# Reading an antibody interface on a bacterial dehydratase

The target is a putative pterin-4-alpha-carbinolamine dehydratase from Alphaproteobacteria, possibly just one domain of the protein.

Target sequence: MYKKLNLEELLTTLSGWQEVDGREAIYKKITFKDFDEAFKAMIKIAEKAQQMNHHPEWFNVYNKLEITLTTHDAGGVTSYDQELASFIDAVCN

The site runs from a helix near the N-terminus, through a loop-rich stretch spanning Leu14 to Asp21, and onto strands carrying Tyr27, Lys29, Lys64 and Glu66. The binder is an antibody Fv, numbered sequentially along each chain rather than by an antibody scheme.

Starting design: VH: QVQLQQSGAELVKPGASVKISCKASGVSLTTHPINWVKQRPGKGLEWIGQILIADGETNYNGKFKGKATLTADKSSSTAYMQLSSLSSEDSAVYFCARILVTPRGPAMGYWGQGTSVTVSS VL: DIQMTQTTSSLSASLGDRVTISCRASQDIYYDLNWYQQKPDGTVKLLIYYTSYLVSGVPSRFSGSGSGTDYSLTISNLEQEDIATYFCQQDTGGPKTFGGGTKLEIK

Structure prediction before any mutation:
């Protein structure tokens, strides 16, 4: 079910995600045109996260969205984080 | 602790190209963006661009498109910046800097020692 | 592009003084403002991120504040090692941009 992934390998399959210092997590900062575009993306991401029962740590101010993904129960990054990150890339591309 | 090591000083002729390297000892740079910054004598700092070695993604300051090319060698975890068609305006110290992801977002947390490029007229 | 302005290019103070360095953005940067120190030997380090958060190991005599377009770095109880040039930098949108720097000297 929950299997920890190799971060370097994972990041080669994603777009613009980076390793978090001092923590087993991945991070992406997205700048949108304006708040409306950021909020539309957040709505789509929230729907996917709820469907997966797997939720991001995130921060939004105006057109900036910062997203951190990790799986607390696994103590690291798993295929659930990969799936949500891939979805985020598709929505925000 | 992350320590970034840049290649040595370069003395080059106008019109030539130069390639500067940036590598960390003891840790991989592959999973954190590497930024490049220009400092001309007596001037401030200018951001050139960044590269994430893991996915090959680059982002440039539009002022440096066509002047700077950011590349990397994933197997050696080394970032490179090539400067082309050199002129006196390109004489500067060039820094690489690795992103530190803080609880409040990314910042240029670790800096190389700088590489001096001198374009002789 | 967001222009960052440090109107004071150079500043002299005495040991033990309280010094404030100002930085202004051409538009709201929503606290996304970092401060860097460049020592006379050219070495650069991050001091403060996101307006007011000190990097681990930075002395507590350094502090940052601000909002909107106006930000500042304060050094209390100035020490000899604080001789440096200080740069602000925003990361809100577009290319990352720096202020012109403020060179701090000790009388």
């Amino acid at each position: 079910m929950y299997k920890k992934l190799n971060l370097e390998e994972l990041l080669t399959t994603l777009s613009g995600w980076q390793e978090v210092d001092g923590r087993e997590a991945i991070y992406k900062k997205i700048t949108f045109k304006d708040f409306d575009e950021a909020f539309k993306a957040m709505i789509k991401i929230a729907e996917k996260a709820q469907q997966m029962n797997h939720h991001p740590e995130w921060f939004n101010v105006y057109n900036k969205l910062e997203i951190t993904l990790t799986t607390h129960d696994a103590g690291g990054v798993t295929s659930y984080d990969q799936e949500l990150a891939s979805f985020i890339d598709a929505v925000c591309n | 602790q992350v320590q970034l090591q840049q290649s040595g000083a370069e003395l080059v002729k106008p019109g030539a190209s130069v390639k500067i390297s940036c590598k960390a000892s003891g840790v991989s740079l592959t999973t954190h963006p590497i930024n490049w910054v220009k400092q001309r004598p007596g001037k401030g700092l200018e951001w050139i661009g960044q590269i994430l070695i893991a996915d090959g993604e680059t982002n440039y300051n539009g002022k440096f498109k066509g002047k700077a090319t950011l590349t990397a060698d994933k197997s050696s975890s080394t970032a490179y910046m090539q400067l082309s068609s050199l002129s006196s305006e390109d004489s500067a110290v060039y820094f690489c800097a690795r992103i530190l992801v803080t609880p409040r977002g990314p910042a240029m947390g670790y800096w190389g020692q700088g590489t001096s490029v001198t374009v002789s007229s | 592009d967001i222009q960052m302005t440090q109107t004071t290019s150079s500043l002299s103070a005495s040991l033990g003084d309280r010094v404030t360095i100002s930085c202004r953005a051409s538009q709201d940067i929503y606290y996304d403002l970092n401060w860097y120190q460049q020592k006379p030997d050219g070495t650069v380090k991050l001091l403060i991120y996101y307006t007011s958060y000190l990097v681990s190991g930075v002395p507590s005599r350094f502090s940052g504040s601000g909002s909107g377009t106006d930000y500042s770095l304060t050094i209390s109880n100035l020490e000899q090692e604080d001789i440096a040039t200080y740069f602000c930098q925003q990361d809100t949108g577009g290319p990352k941009t720096f202020g012109g720097g403020t060179k701090l000297e000790i009388k």

All structures and outcomes here are computed, with no assay behind them. Each design is made from, and compared with, the best one so far, called the reference.

## CDR-L1 and the heavy-chain loops

The first edit is light-chain Y30W, in CDR-L1, where the tyrosine rests against the target's Val61 and Tyr62. The binder bearing it is predicted to engage the target about as tightly as the reference does. Tryptophan lies on the same residues, suggesting that either ring serves this patch. The reference stays.

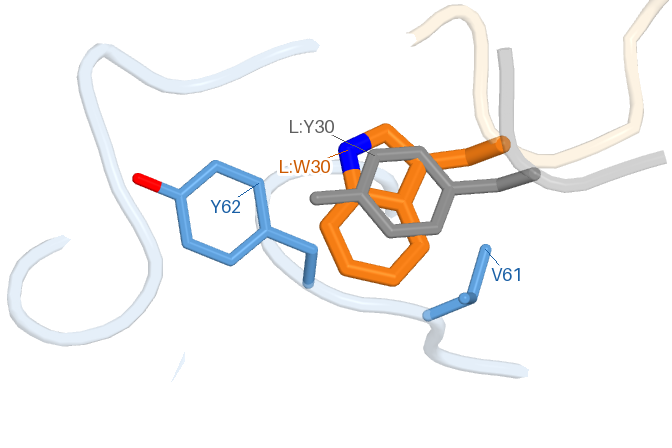
Light-chain Y30W beside target Val61 and Tyr62, with the old side chain in gray, the new one in orange and target residues in blue. The close-ups each come from a single predicted structure, whose polar contacts are dashed; the description keeps to bonds found in a majority of the models.

Next come heavy-chain H32N and D55Y with light-chain T92N. His32 lies against target Glu19 and hydrogen-bonds to its backbone, Asp55 bonds to the target's Gly16 backbone, and Thr92 grazes target Thr31. In terms of predicted binding, the combination is a step backward, and it is dropped. Asn32 keeps the bond but loses the packing, Tyr55 keeps its bond while settling on Ser15 and Gly16, and Asn92 makes only glancing contact. Heavy-chain Arg98 also loses its salt bridge to target Asp21. No single edit can be blamed.

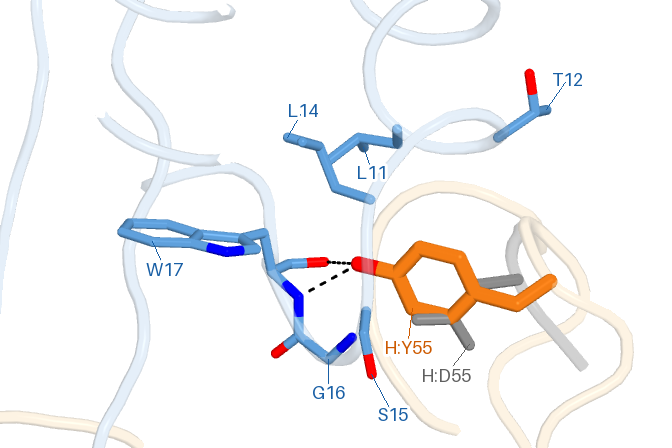
Heavy-chain D55Y beside the target segment from Leu11 to Trp17.

Light-chain Y30E puts an acid in place of the ring on target Val61 and Tyr62. The computed outcome is strongly negative for binding, and the edit is discarded. The complex has no reliable modelled arrangement, so new contacts cannot be read. Since tryptophan is tolerated, a charged side chain probably makes a poor cover for this largely hydrophobic patch.

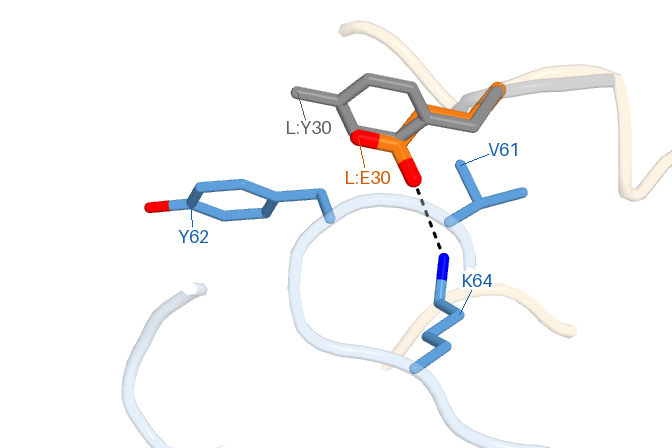
Light-chain Y30E with target Val61, Tyr62 and Lys64.

## CDR-H2 and the light-chain contacts

Heavy-chain D55N swaps acid for amide at the CDR-H2 residue bonded to the target's Gly16 backbone. This binder is predicted to engage the target far more tightly, and it becomes the reference. Asn55 bonds to the backbone of Leu11 and Leu14 instead. Heavy-chain Leu52 takes over from Ala54 against Leu11, heavy-chain Glu57 settles on target Ser15, and light-chain Thr92 gains a backbone hydrogen bond with target Thr31. The likely reason is that an amide can donate hydrogen bonds to carbonyls exposed at the end of a helix, which a charged aspartate cannot.

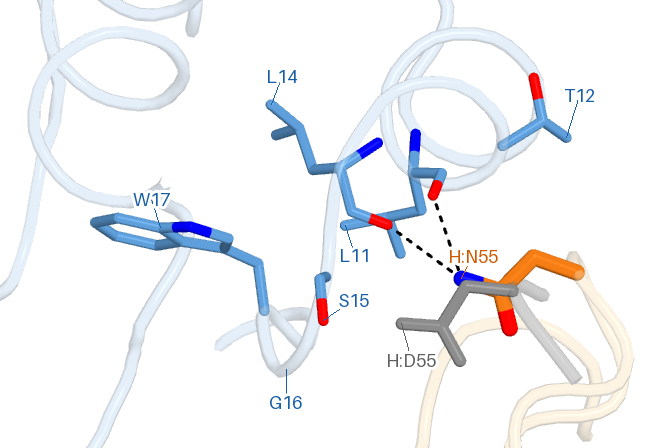
Heavy-chain D55N with target Leu11, Leu14, Gly16 and their neighbors.

Light-chain G93H adds a side chain to a CDR-L3 glycine that only brushes target Thr31. For predicted binding, it is a step backward and is not kept. Histidine finds no lasting partner, and the neighboring Thr92 loses its bond to Thr31. The loop may need glycine's flexibility, though the contacts alone do not establish that.

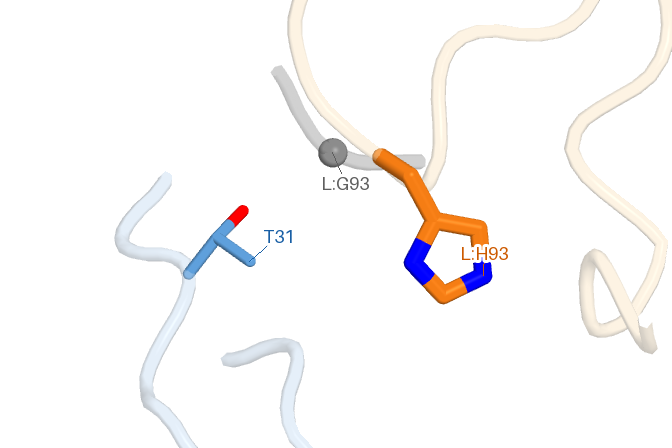
Light-chain G93H near target Thr31.

Heavy-chain E57T shortens a glutamate that lies against target Ser15 and hydrogen-bonds to both that serine and the Gly16 backbone. The computed effect on binding is strongly negative, so Glu57 stays. Threonine makes no consistent contact, probably because it cannot reach the target loop.

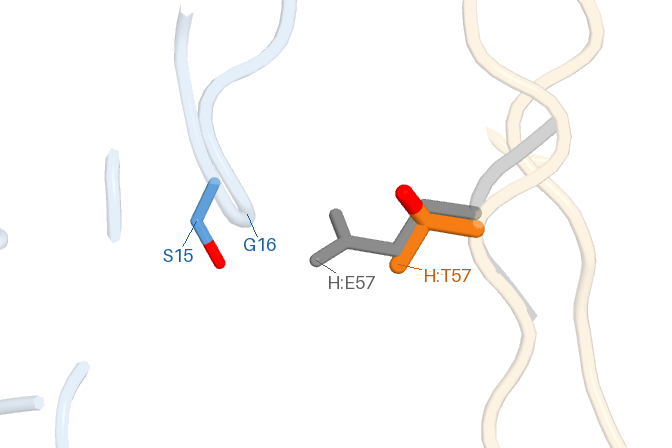
Heavy-chain E57T with target Ser15 and Gly16.

Light-chain D32E lengthens an acid that forms salt bridges with target Lys29 and Lys64. The binder is predicted to hold the target about as tightly as the reference, which is unchanged. Glu32 keeps the Lys29 bridge but merely rests against Lys64, and it approaches the like-charged target Glu66. Light-chain Asp91 loses its own bridge to Lys29, and Thr92 its bond to target Thr31. This charged region seems to tolerate some rearrangement.

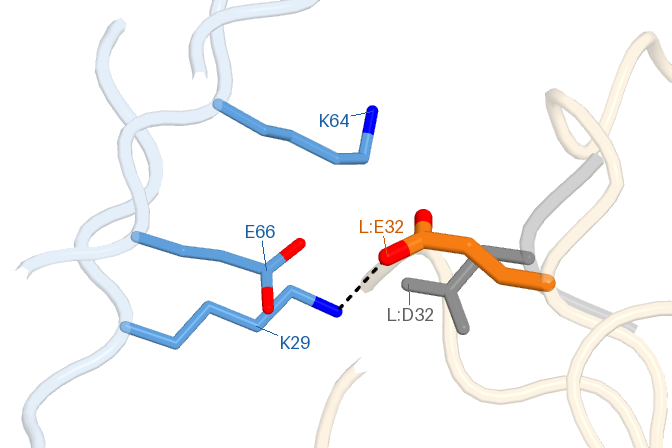
Light-chain D32E among target Lys29, Lys64 and Glu66.

## CDR-H3 and the target loop

Heavy-chain L100F enlarges a CDR-H3 residue that leans on target Asp21. In terms of predicted binding, it is neither a gain nor a loss, and leucine stays. Phenylalanine makes the same contact, and an aspartate presumably offers little extra surface for a ring to bury.

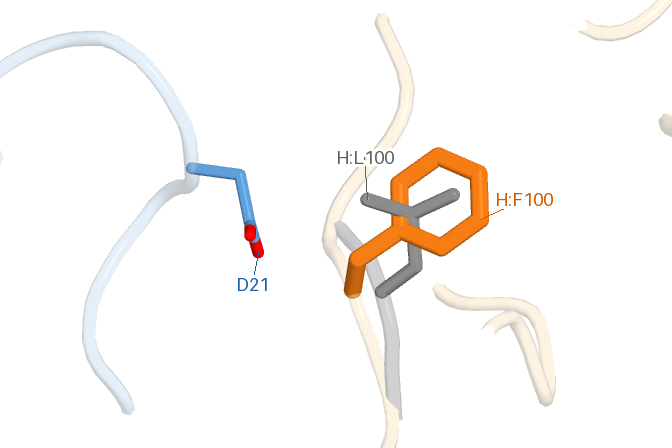
Heavy-chain L100F against target Asp21.

Heavy-chain R98S replaces the arginine that forms a salt bridge with that same Asp21. Computed against the reference, binding is far weaker, and the edit is dropped. Serine has no stable contact, and heavy-chain Val101 loses its backbone hydrogen bond to Asp21 too. The arginine probably both balances the charge and holds the aspartate in place for CDR-H3.

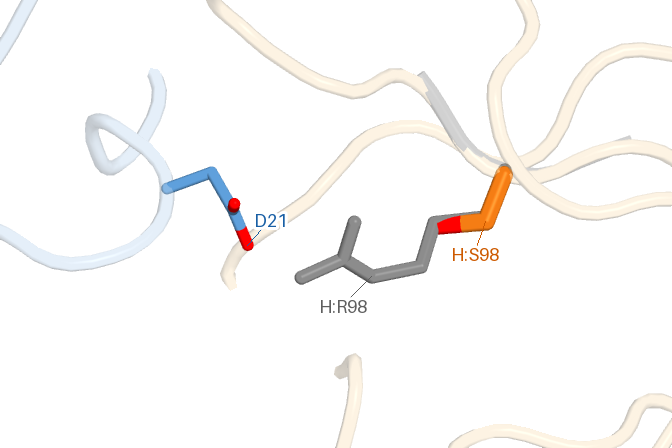
Heavy-chain R98S and target Asp21.

Heavy-chain I99N changes an isoleucine that scarcely reaches target Gln18 and Asp21. The binder bearing it is predicted to engage the target more tightly, making it the new reference. Asn99 hydrogen-bonds to Gln18. Around it, heavy-chain His32 gains a bond to Asp21 and Val101 pairs backbone to backbone with that residue, although Pro106 leaves target Lys29. An amide appears to suit these polar surroundings better than a hydrocarbon does.

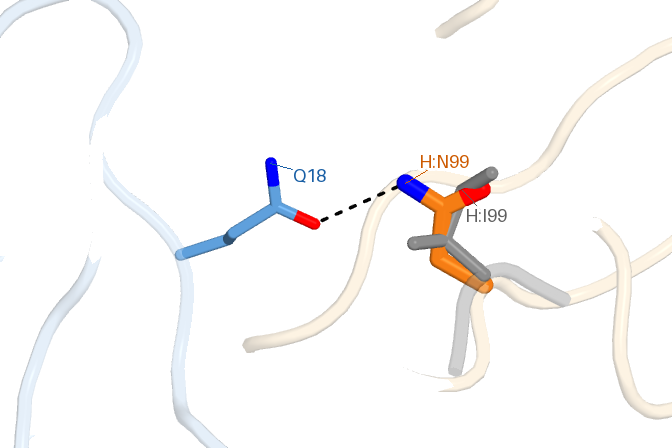
Heavy-chain I99N beside target Gln18.

The next design combines heavy-chain R98L, V101I and P106D. Arg98 pairs with target Asp21, Val101 nestles among target Gln18, Glu19, Val20 and Tyr27 while bonding to Asp21 through its backbone, and Pro106 lies on Tyr27. For predicted binding, this is a large step backward, and none of it is kept. Asp106 gains a salt bridge to target Lys29, but Leu98 has no stable partner, and Ile101 and heavy-chain His32 lose the bonds to Asp21. Removing the arginine is a plausible cause, given R98S, but the other edits may contribute.

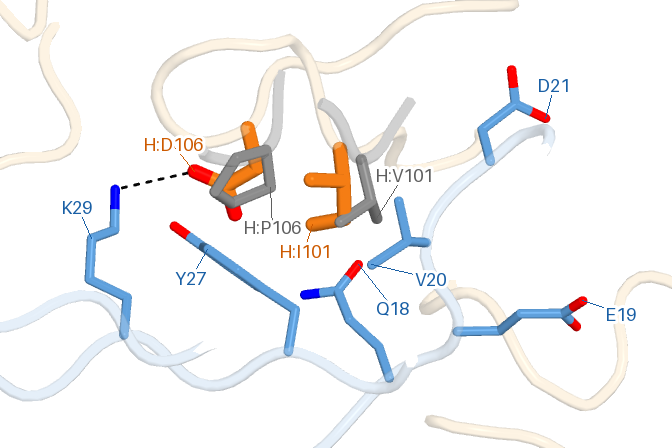
Heavy-chain V101I and P106D with target Gln18 through Asp21, Tyr27 and Lys29.

## The helix side and the lysine side

Heavy-chain L52R replaces the CDR-H2 leucine resting on target Leu11. The computed outcome is negative for binding, so leucine remains. Arginine bonds to the target backbone at Leu11 and Trp17 and lies against Gly16, while neighboring residues add packing. The longer list of contacts does not explain the loss; perhaps burying a charge costs more than those bonds repay.

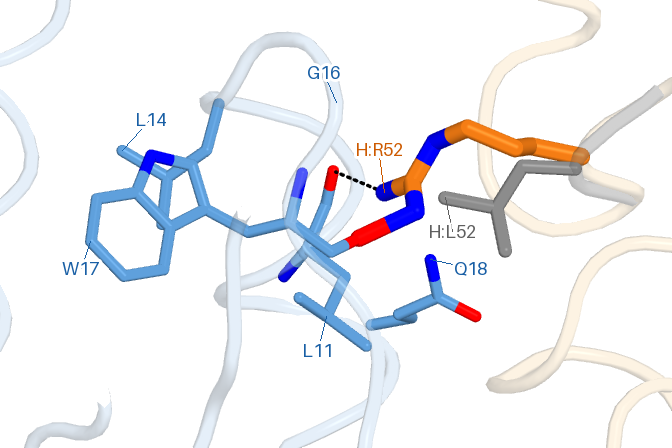
Heavy-chain L52R with target Leu11, Gly16, Trp17 and nearby residues.

Light-chain T92D alters the threonine whose backbone bonds to target Thr31. This binder is predicted to engage the target about as tightly as the reference, which stands. Asp92 forms a salt bridge with target Lys64, but light-chain Asp32 loses its bridge to that lysine and Asp91 loses its bridge to Lys29. The acids seem to trade partners without net benefit.

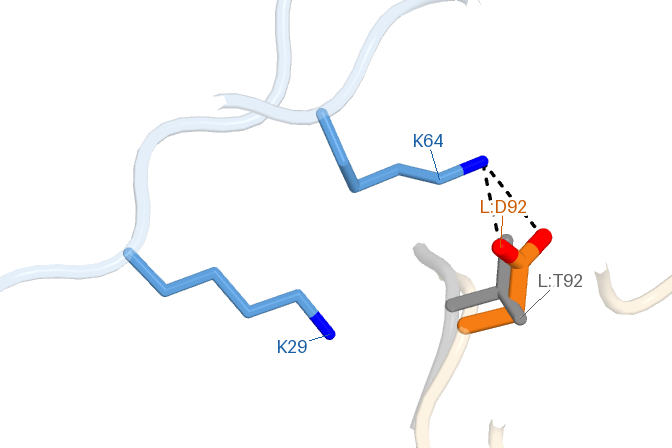
Light-chain T92D near target Lys29 and Lys64.

Heavy-chain P33F now joins light-chain D32E and T92D. Pro33 sits on target Gln18, Asp32 bridges to Lys29 and Lys64, and Thr92 bonds to target Thr31. In terms of predicted binding, the set is an improvement, and all three edits enter the reference. Phe33 covers target Gly16 as well as Gln18, and adds a backbone hydrogen bond to the latter. Glu32 pairs with Lys29, while Asp92 takes Lys64 through a salt bridge and a backbone bond. Each light-chain edit was neutral alone, which hints at Phe33, but it is never tested separately and the edits may cooperate.

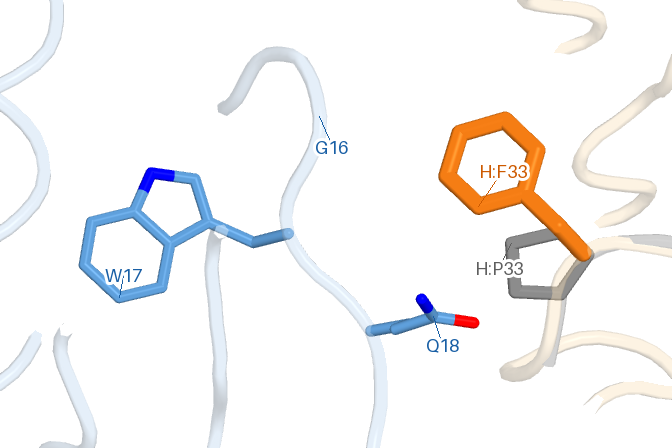
Heavy-chain P33F beside target Gly16, Trp17 and Gln18.

Heavy-chain T30K adds a positive charge where a CDR-H1 threonine touches Glu8 on the target helix. The computed outcome is flat for binding, and threonine stays. Lysine keeps the contact and adds a salt bridge, but at the edge of an interface, water may compete too well for such a pair to matter.

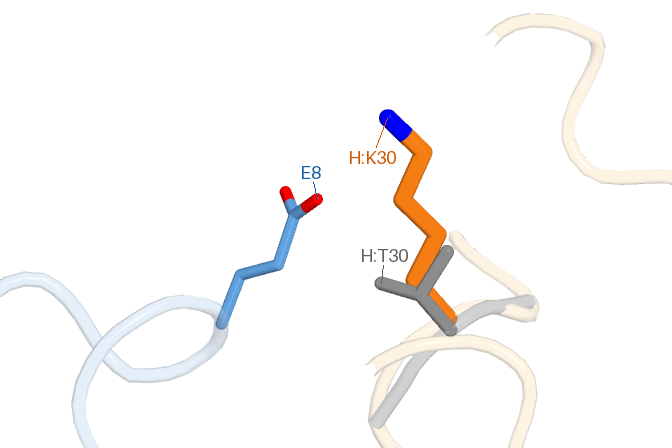
Heavy-chain T30K with target Glu8.

Heavy-chain F33P and light-chain D92T restore earlier residues, alongside heavy-chain E57D. In the reference, Phe33 contacts target Gly16 and Gln18, Asp92 holds Lys64, and Glu57 bonds to Ser15 and Gly16. The resulting binder is predicted to engage the target less tightly and is set aside. Pro33 retains only packing on Gln18, Thr92 simply rests on Lys64, and Asp57 just skims target Leu14 and Ser15. Heavy-chain Asn55 also loses its bond to Leu14. The shortened acid echoes E57T, though its share cannot be separated from the reversions.

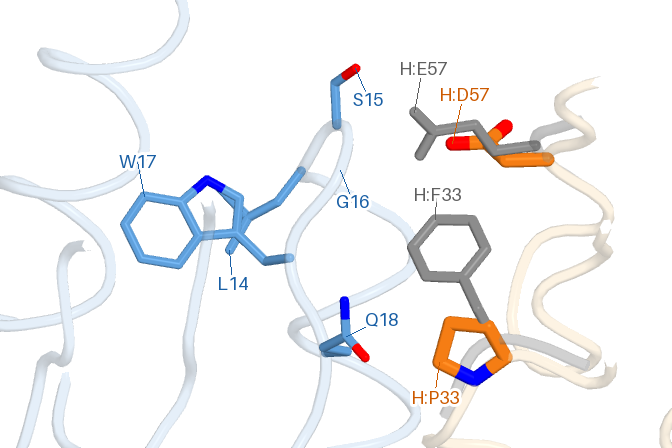
Heavy-chain F33P and E57D along target Leu14 through Gln18.

Heavy-chain R104N comes with light-chain Y30W and E32D. Arg104 lies on target Phe59, Tyr30 on Val61 and Tyr62, and Glu32 pairs with Lys29. For predicted binding, the combination is neither a gain nor a loss, and the reference holds. Trp30 and Asp32 preserve their positions' contacts, while Asn104 leaves Phe59 and only grazes target Glu66. The Phe59 contact may be dispensable, unless the other edits compensate.

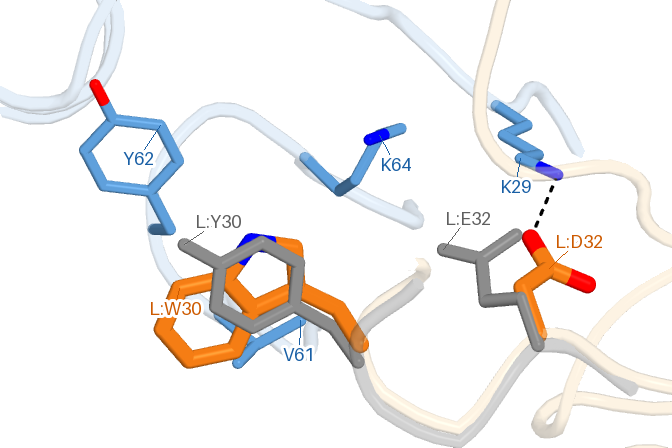
Light-chain Y30W and E32D with target Lys29, Val61, Tyr62 and Lys64.

Light-chain D92S removes the charge from the residue that holds target Lys64 by a salt bridge and a backbone bond. Computed binding is essentially unchanged, so Asp92 stays. Serine keeps the backbone bond and hydrogen-bonds to the lysine, while light-chain Glu32 takes over the salt bridge, close to target Glu66. Lys64 apparently accepts more than one arrangement of partners.

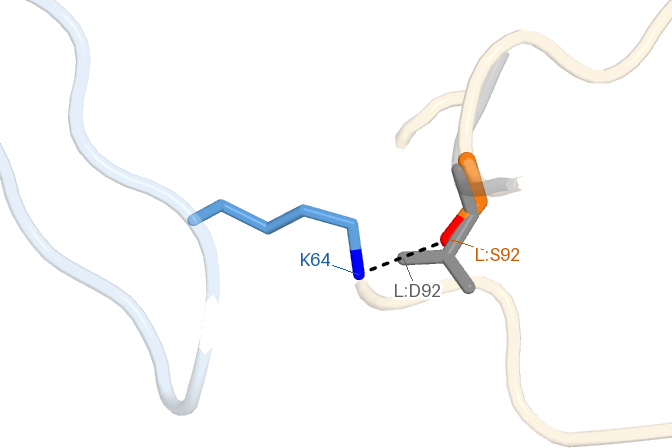
Light-chain D92S beside target Lys64.

## The whole interface

The best design overall carries heavy-chain P33F, D55N and I99N with light-chain D32E and T92D. It is predicted to bind far better than the starting design, and its interface is modelled with confidence.

Final design: VH: QVQLQQSGAELVKPGASVKISCKASGVSLTTHFINWVKQRPGKGLEWIGQILIANGETNYNGKFKGKATLTADKSSSTAYMQLSSLSSEDSAVYFCARNLVTPRGPAMGYWGQGTSVTVSS VL: DIQMTQTTSSLSASLGDRVTISCRASQDIYYELNWYQQKPDGTVKLLIYYTSYLVSGVPSRFSGSGSGTDYSLTISNLEQEDIATYFCQQDDGGPKTFGGGTKLEIK

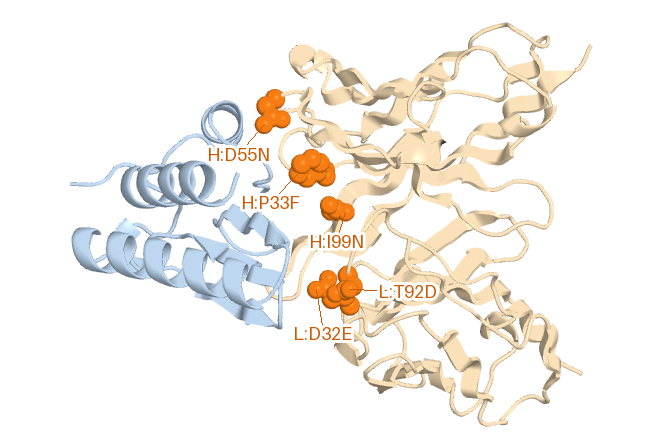
The final complex, with the target in pale blue, the binder in pale orange and side chains that differ from the start as orange spheres.

The predictions favor a heavy chain with well-placed polar groups along the target from Leu11 to Asp21. That means an amide at position 55 for the Leu11 and Leu14 backbone, a full-length glutamate at 57 for Ser15 and Gly16, an arginine at 98 for Asp21, and an amide at 99 for Gln18. Heavy-chain Leu52 supplies nonpolar packing on Leu11, while His32 and Val101 contact the target loop in the best model. Phenylalanine at heavy-chain 33 is favored as part of a combination.

On the light chain, the predictions favor an aromatic ring at position 30 over target Val61 and Tyr62, and glycine at 93. Acids face target Lys29 and Lys64, with latitude in their exact arrangement.

The changes to avoid, by these predictions, are shortening heavy-chain Glu57, removing Arg98, putting arginine at heavy-chain 52, and placing an acid at light-chain 30 or histidine at 93. Larger rings at light-chain 30 or heavy-chain 100, and an extra salt bridge to target Glu8, bring no computed gain.